User: The target is an acyl-CoA thioesterase from Oxalobacteraceae.

Target sequence: MRVSIYRLTVEFGDCDPANIVFYPNYYRWFDAATHYLCKRAGLDWIRLCDQYGVVGMPLVESGASYRQPASFGDHLEIESSVVECARKTLRLRHLVRRGDTLLVDGFEVRVLGARHPDDPQRLHALEIPEKIRNALVEGE

Starting minibinder: GKIEIEVEVEKDGDNVEIRMTVDGKVEIVGKKKKDGDKDEVEVSAKLLSDDDDDDDDSFSLLYFALYYFLYKYAHLLFLSLS

This is the structural model for those sequences.
Amino acid sequence: MRVSIYRLTVEFGDCDPANIVFYPNYYRWFDAATHYLCKRAGLDWIRLCDQYGVVGMPLVESGASYRQPASFGDHLEIESSVVECARKTLRLRHLVRRGDTLLVDGFEVRVLGARHPDDPQRLHALEIPEKIRNALVEGE
Amino acid sequence: GKIEIEVEVEKDGDNVEIRMTVDGKVEIVGKKKKDGDKDEVEVSAKLLSDDDDDDDDSFSLLYFALYYFLYKYAHLLFLSLS
């Protein structure tokens, strides 16, 4: 199983006036962590587009359990992995930690989107290629 | 066009559940459950489509709906965490 750690420091602009991370920012960070995991697997944007016709990785489901808040100046580590790879969907888990403390236990369910040939504003979900499955799930 | 948002809020003692549906396409559920001095808050969002194909607007709507939900209703779920 491939695991990546995406590191960030909470900025002042990430917080509400009570000095608590504005909760939608976790989903922005999940998105960044997912792309970082893909990049570590050799699946950056250019490769996904050129080799597989992927134009996006849209969400079909996302969520989190929030256990403790984060504040300005916190050093966060987001441990991410693909915990399930179905025929057309990837389920990712994101564990947000400050040191040894788990702050947020999050997830995303994503598809690999390609454009419909008849309507470029429509996406359809690709069957996940075996090479992508192996790179994300099995690791190096 | 118009975005239709339906919201239901249920309170049972210290427990709160908020269910929001946007255009009949996206459902967000937020829950707060009190456990002694500690609350646990869960939020999830999903597309309600059963098929494998959706348009760009449906995928984008999930992101906006989740952001809107957290912006609008976070105070009902997260006050005791701060």

Model: All structures and binding changes here are computed predictions, unconfirmed by measurement.

User: What does Phe59Gln + Leu66Tyr do in the binder's helix?

Model: Phe59 rests against the target's Pro58, Val60, Val111 and Leu123, and Leu66 against its Tyr27. This mutant is predicted to destabilize the complex greatly. The glutamine hydrogen-bonds to target Leu59's backbone and the tyrosine to target Tyr66, but of the phenylalanine's partners only Pro58 remains. The lost hydrophobic packing probably outweighs the new bonds.

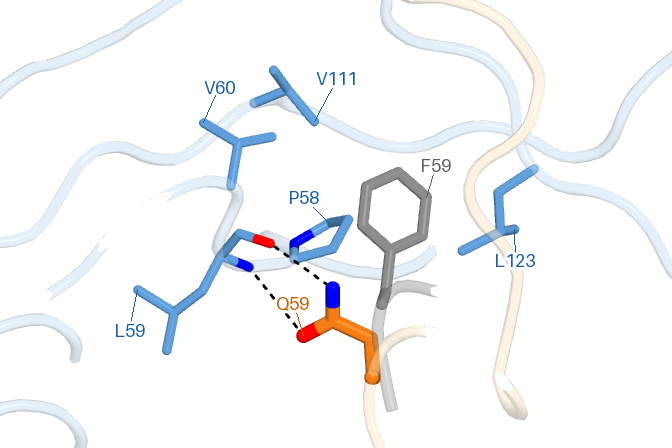
Phe59Gln (old side chain gray, new orange) with target Pro58, Val111 and Leu123 (blue). The close-ups each come from a single predicted structure, whose polar contacts are dashed; the description keeps to bonds found in a majority of the models.

User: And Val43Trp + Lys46His + Leu62Pro?

Model: In the binder's edge strand, Val43 pairs with target Ala64 and touches target Tyr66, while Lys46 meets target Glu61. Helical Leu62 covers target Leu59 and Val60. Strong destabilization is predicted, and no reliable binding arrangement emerges. Proline may disrupt the helix, or tryptophan crowd the interface.

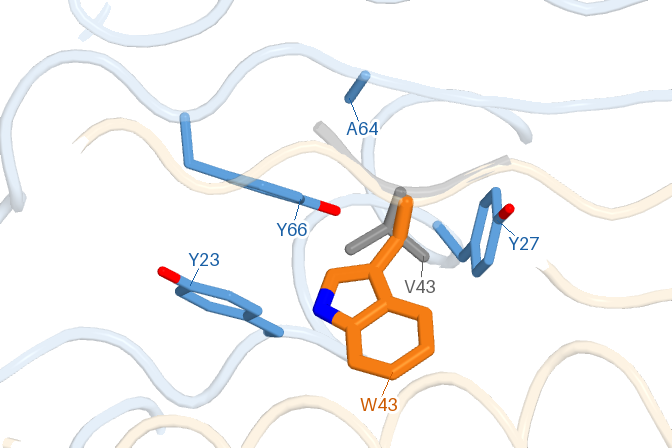
Val43Trp with target Tyr23, Tyr27, Ala64 and Tyr66.

User: What about Leu70Ser + Phe78Met?

Model: Along the helix, Leu70 contacts target Tyr23, Pro24 and Tyr27, and Phe78 contacts target Tyr23 and Tyr66. The pair is predicted to destabilize the complex. Methionine keeps both partners, but serine reaches only Pro24 and seems too small and polar for this aromatic patch.

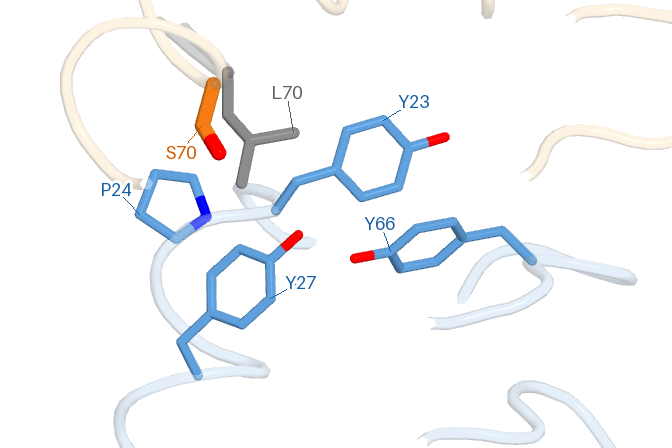
Leu70Ser with target Tyr23, Pro24 and Tyr27.

User: How does Ser44Val + Phe59Tyr fare?

Model: Strand residue Ser44 only grazes target Ser62, Gly63 and Phe107, while Phe59 occupies the target's Pro58 patch. These mutations are predicted to stabilize the complex, giving the best design so far, on which the next mutant builds. Valine, a good strand former, lies against target Glu61 and Phe107, and tyrosine keeps a ring on target Pro58, Val111 and Leu123. Binder Asp52 and Asp53 also gain hydrogen bonds. Either mutation could be responsible.

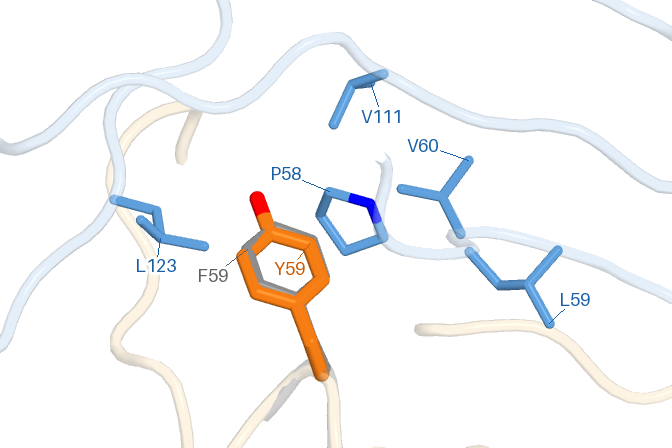
Phe59Tyr with target Pro58, Val111 and Leu123.

User: What happens with Asp54Asn + Leu70Phe?

Model: Asp54 pairs its backbone with target Leu123, and Leu70 sits on the target's Tyr23 patch. Predicted stability is about the same, so neither is kept. Asparagine preserves the pairing, and phenylalanine also reaches target Tyr66, a gain perhaps offset as binder Val41 stops packing there.

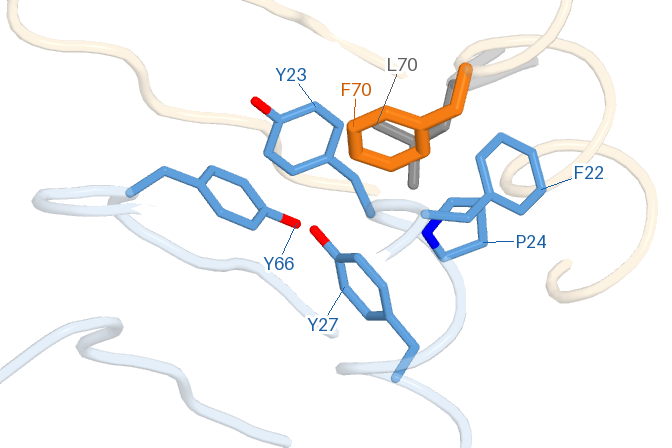
Leu70Phe with target Tyr23, Pro24, Tyr27 and Tyr66.

User: And Glu40Asp + Leu62Ala + Tyr67Gln?

Model: Glu40 skims target Ser65 through Arg67, Leu62 covers target Leu59 and Val60, and Tyr67 meets target Phe22 and Pro24. The prediction is a much less stable complex. Aspartate stays peripheral, while alanine and glutamine hardly reach the target, suggesting that the helix loses needed hydrophobic bulk.

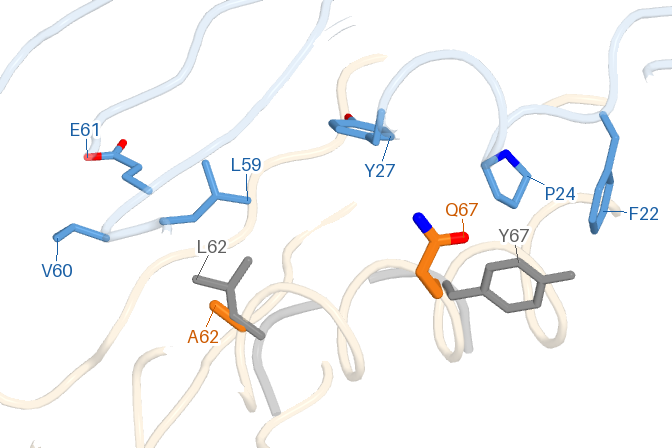
Leu62Ala and Tyr67Gln with target Phe22, Pro24, Leu59 and Val60.

User: What about Leu47Asp + Phe78Trp?

Model: Leu47 holds target Val60 through backbone pairing and packing; Phe78 touches target Tyr23 and Tyr66. Together the mutations are predicted to destabilize the complex severely. Aspartate keeps the Val60 contacts but puts a charge beside a nonpolar group, and tryptophan finds no lasting contact. Both may contribute.

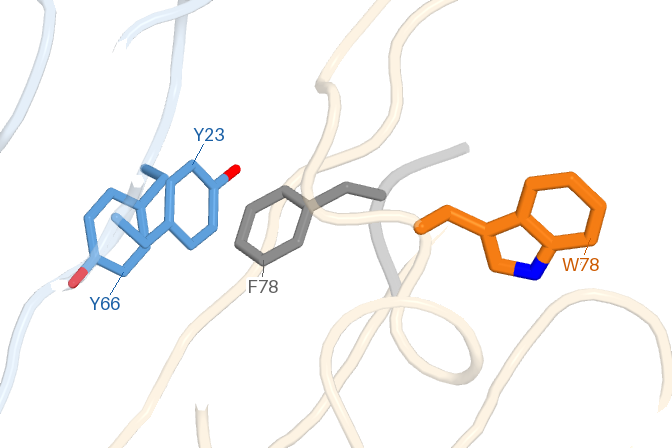
Phe78Trp with target Tyr23 and Tyr66.

User: What does Val44Tyr + Tyr67Trp do?

Model: Val44 lies against target Glu61 and Phe107, and Tyr67 against target Phe22 and Pro24. Predicted stability hardly moves, so the best design so far stands. The new tyrosine adds a hydrogen bond to Glu61, while tryptophan keeps only Pro24. Lost backbone bonds to target Leu123 and Ala125 may cancel any gain.

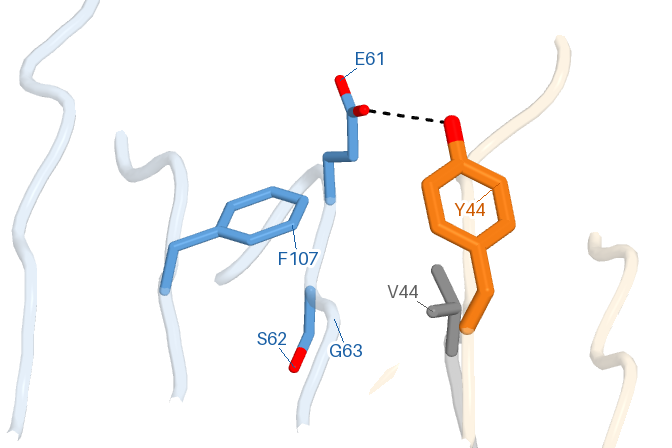
Val44Tyr with target Glu61 and Phe107.

User: And Asp55Glu + Tyr59Leu?

Model: Asp55 brushes target Gln121 through Leu123, and Tyr59 spans target Pro58, Val111 and Leu123. A large destabilization is predicted. Glutamate remains marginal, and leucine touches only Pro58. As with glutamine earlier, the patch seems to miss an aromatic ring's reach.

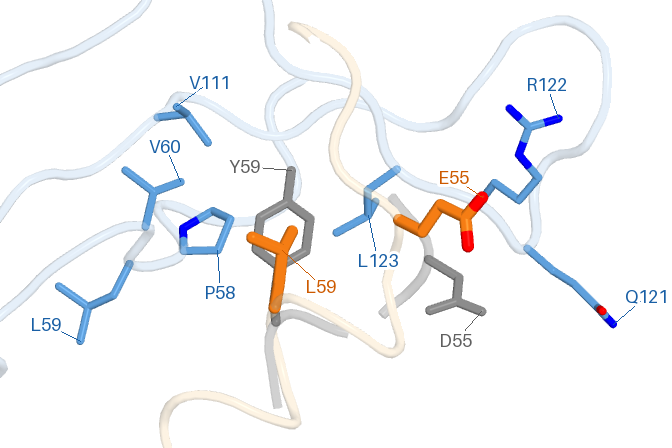
Tyr59Leu and Asp55Glu with target Pro58, Val111, Arg122 and Leu123.

User: How about Lys46Ala + Leu70Val?

Model: Lys46 leans on target Glu61, and Leu70 on target Tyr23, Pro24 and Tyr27. This mutant is predicted to destabilize the complex. Alanine still meets Glu61, but valine loses Tyr27, plausibly because it is shorter. It also suits helices less well.

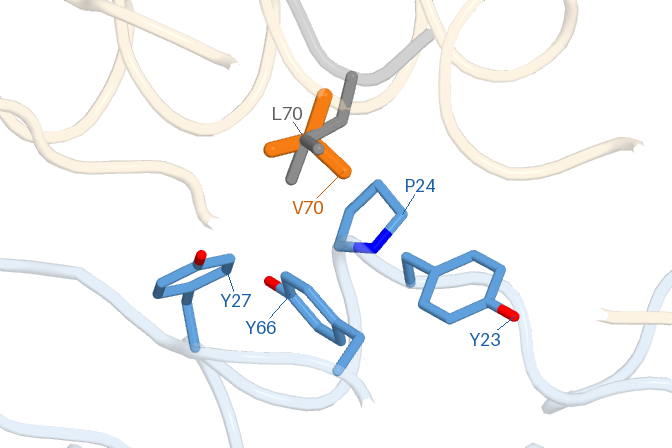
Leu70Val with target Tyr23, Pro24 and Tyr27.

User: What comes of Leu47Phe + Phe78Leu?

Model: Leu47 sits on target Val60, and Phe78 bridges target Tyr23 and Tyr66. The complex is predicted to be strongly destabilized. The Val60 contacts survive, but the new leucine reaches only Tyr23, and binder Asp52 loses its salt bridge to target Lys88. Both losses may matter.

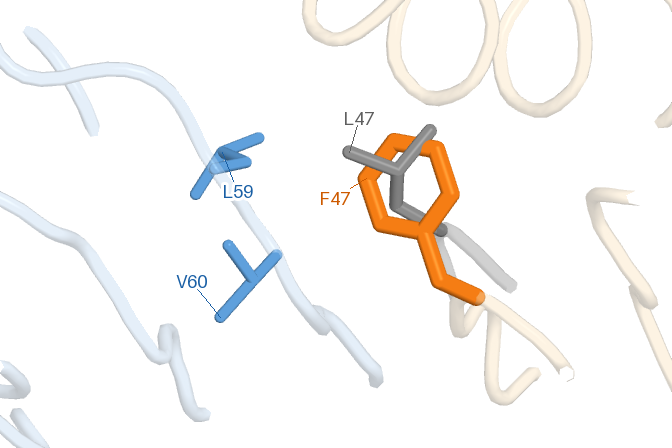
Leu47Phe with target Leu59 and Val60.

User: And Leu47Met + Leu62Ala?

Model: Both leucines contact target Val60, and Leu62 also meets target Leu59. The pair is predicted to destabilize the complex greatly. Methionine retains Val60, whereas alanine makes no consistent contact and binder Asp52 lets go of target Lys88 and Ala125. Uncovering the nonpolar surface under position 62 is a likely cost.

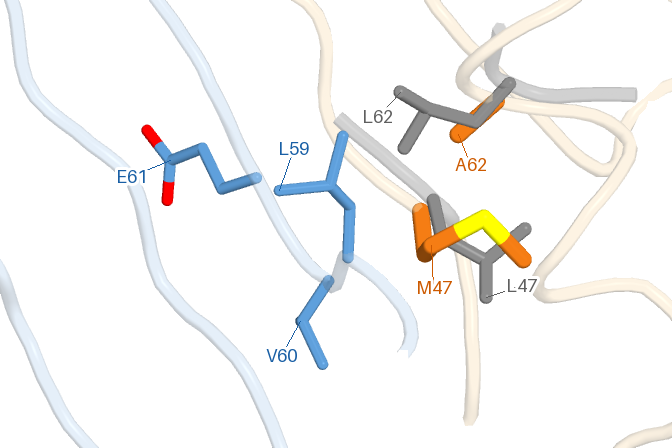
Leu47Met and Leu62Ala with target Leu59 and Val60.

User: What about Lys38Thr + Glu42Leu + Lys46Arg?

Model: Along the edge strand, Lys38 grazes target Gln68, Glu42 skims target Ala64 and Ser65, and Lys46 meets target Glu61. No real change in stability is predicted, and none is kept. Threonine sits clear, leucine contacts Ser65, and arginine keeps Glu61, suggesting tolerant positions.

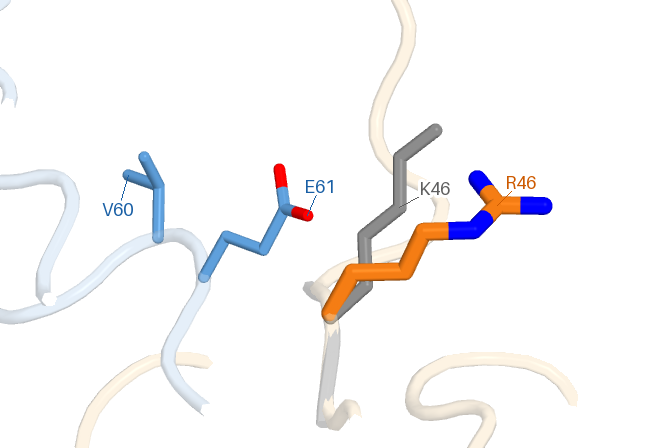
Lys46Arg with target Val60 and Glu61.

User: How does Asp39Thr + Tyr63Arg + His75Asp fare?

Model: In the best design so far, strand residue Asp39 and helix residues Tyr63 and His75 lack persistent target contacts. The trio is predicted to stabilize the complex and is carried forward. Threonine brushes target Tyr66 and Arg67, aspartate stays clear, and arginine approaches target Arg110, a normally repulsive pairing. Binder Tyr67 and Leu81 gain packing on target Tyr27 and Arg67, respectively, but the contacts do not clearly explain the result.

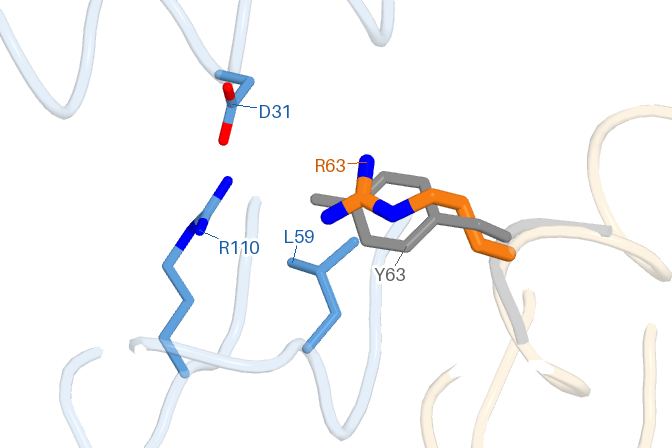
Tyr63Arg with target Asp31, Leu59 and Arg110.

User: And Glu42Arg + Leu66His?

Model: Glu42 lightly touches target Ala64 and Ser65, and Leu66 rests on target Tyr27. Predicted stability is essentially unchanged, so neither is adopted. Arginine hydrogen-bonds to Ser65, and histidine meets target Tyr27 and Ser62. Binder Tyr67 and Leu70 each lose some packing, which may balance this.

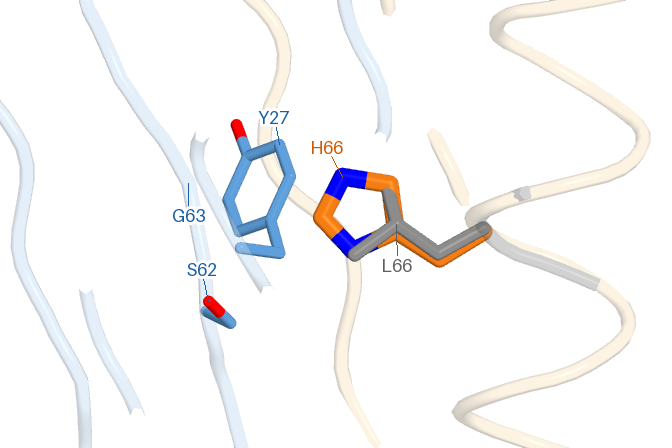
Leu66His with target Tyr27 and Ser62.

User: What does Asp54Gln + Asp56Trp do?

Model: Both aspartates, near the helix's start, only skim target Leu123, with Asp56 also grazing target Gln121. The mutations are predicted to stabilize the complex, and both are kept. Glutamine pairs its backbone with Leu123. Tryptophan pairs with Gln121 and lies across target Val55, Gln121 and Leu123. Nonpolar burial and backbone pairing probably help, though neither mutation is tested alone.

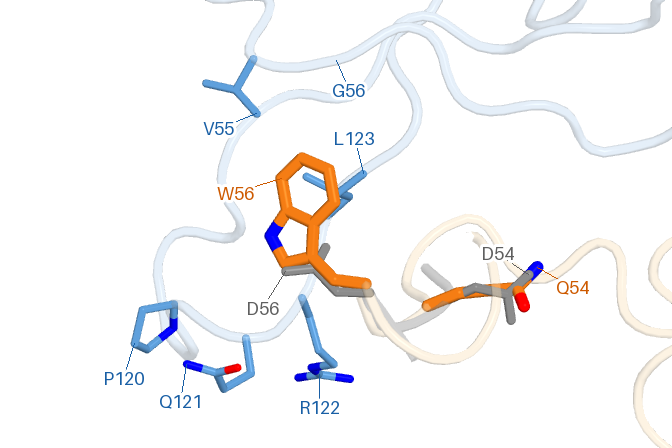
Asp56Trp and Asp54Gln with target Val55, Gln121 and Leu123.

User: Which design is best overall?

Model: It carries Asp39Thr + Ser44Val + Asp54Gln + Asp56Trp + Phe59Tyr + Tyr63Arg + His75Asp, and its complex is predicted to be far more stable than the starting one.

Final sequence: GKIEIEVEVEKDGDNVEIRMTVDGKVEIVGKKKKDGDKTEVEVVAKLLSDDDDQDWDSYSLLRFALYYFLYKYADLLFLSLS

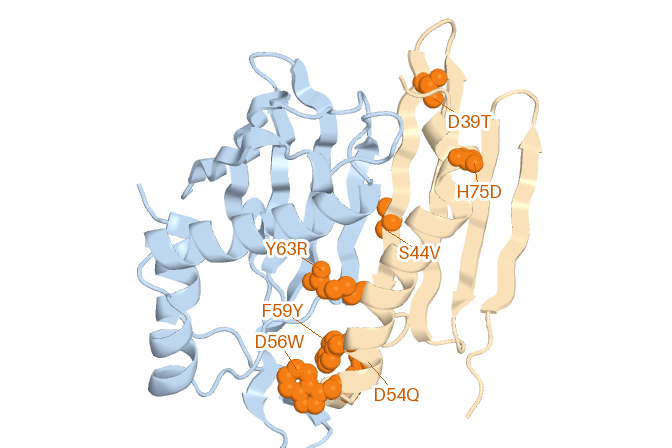
The final complex, with the target pale blue, the binder pale orange and mutated side chains as orange spheres.

User: What does this target want from a binder?

Model: The predictions favor backbone pairing in two places: binder positions 41, 43, 45 and 47 along target Val60 to Tyr66, and binder positions 52, 54 and 56 along target Gln121 to Ala125.

On the binder's helix, they favor an aromatic ring at 59 for the target's Pro58 patch, leucine at 62 over target Leu59 and Val60, and, around target Tyr23, leucine or phenylalanine at 70 and phenylalanine at 78. Binder Val44 and Trp56 add packing in improved mutants, while positions 38, 42 and 46 appear tolerant.

They argue against shrinking the hydrophobic anchors, making them polar, or putting proline in the helix. Every mutant replacing binder Leu47 also fares much worse. Because the mutations come in groups, each single-position preference remains an inference.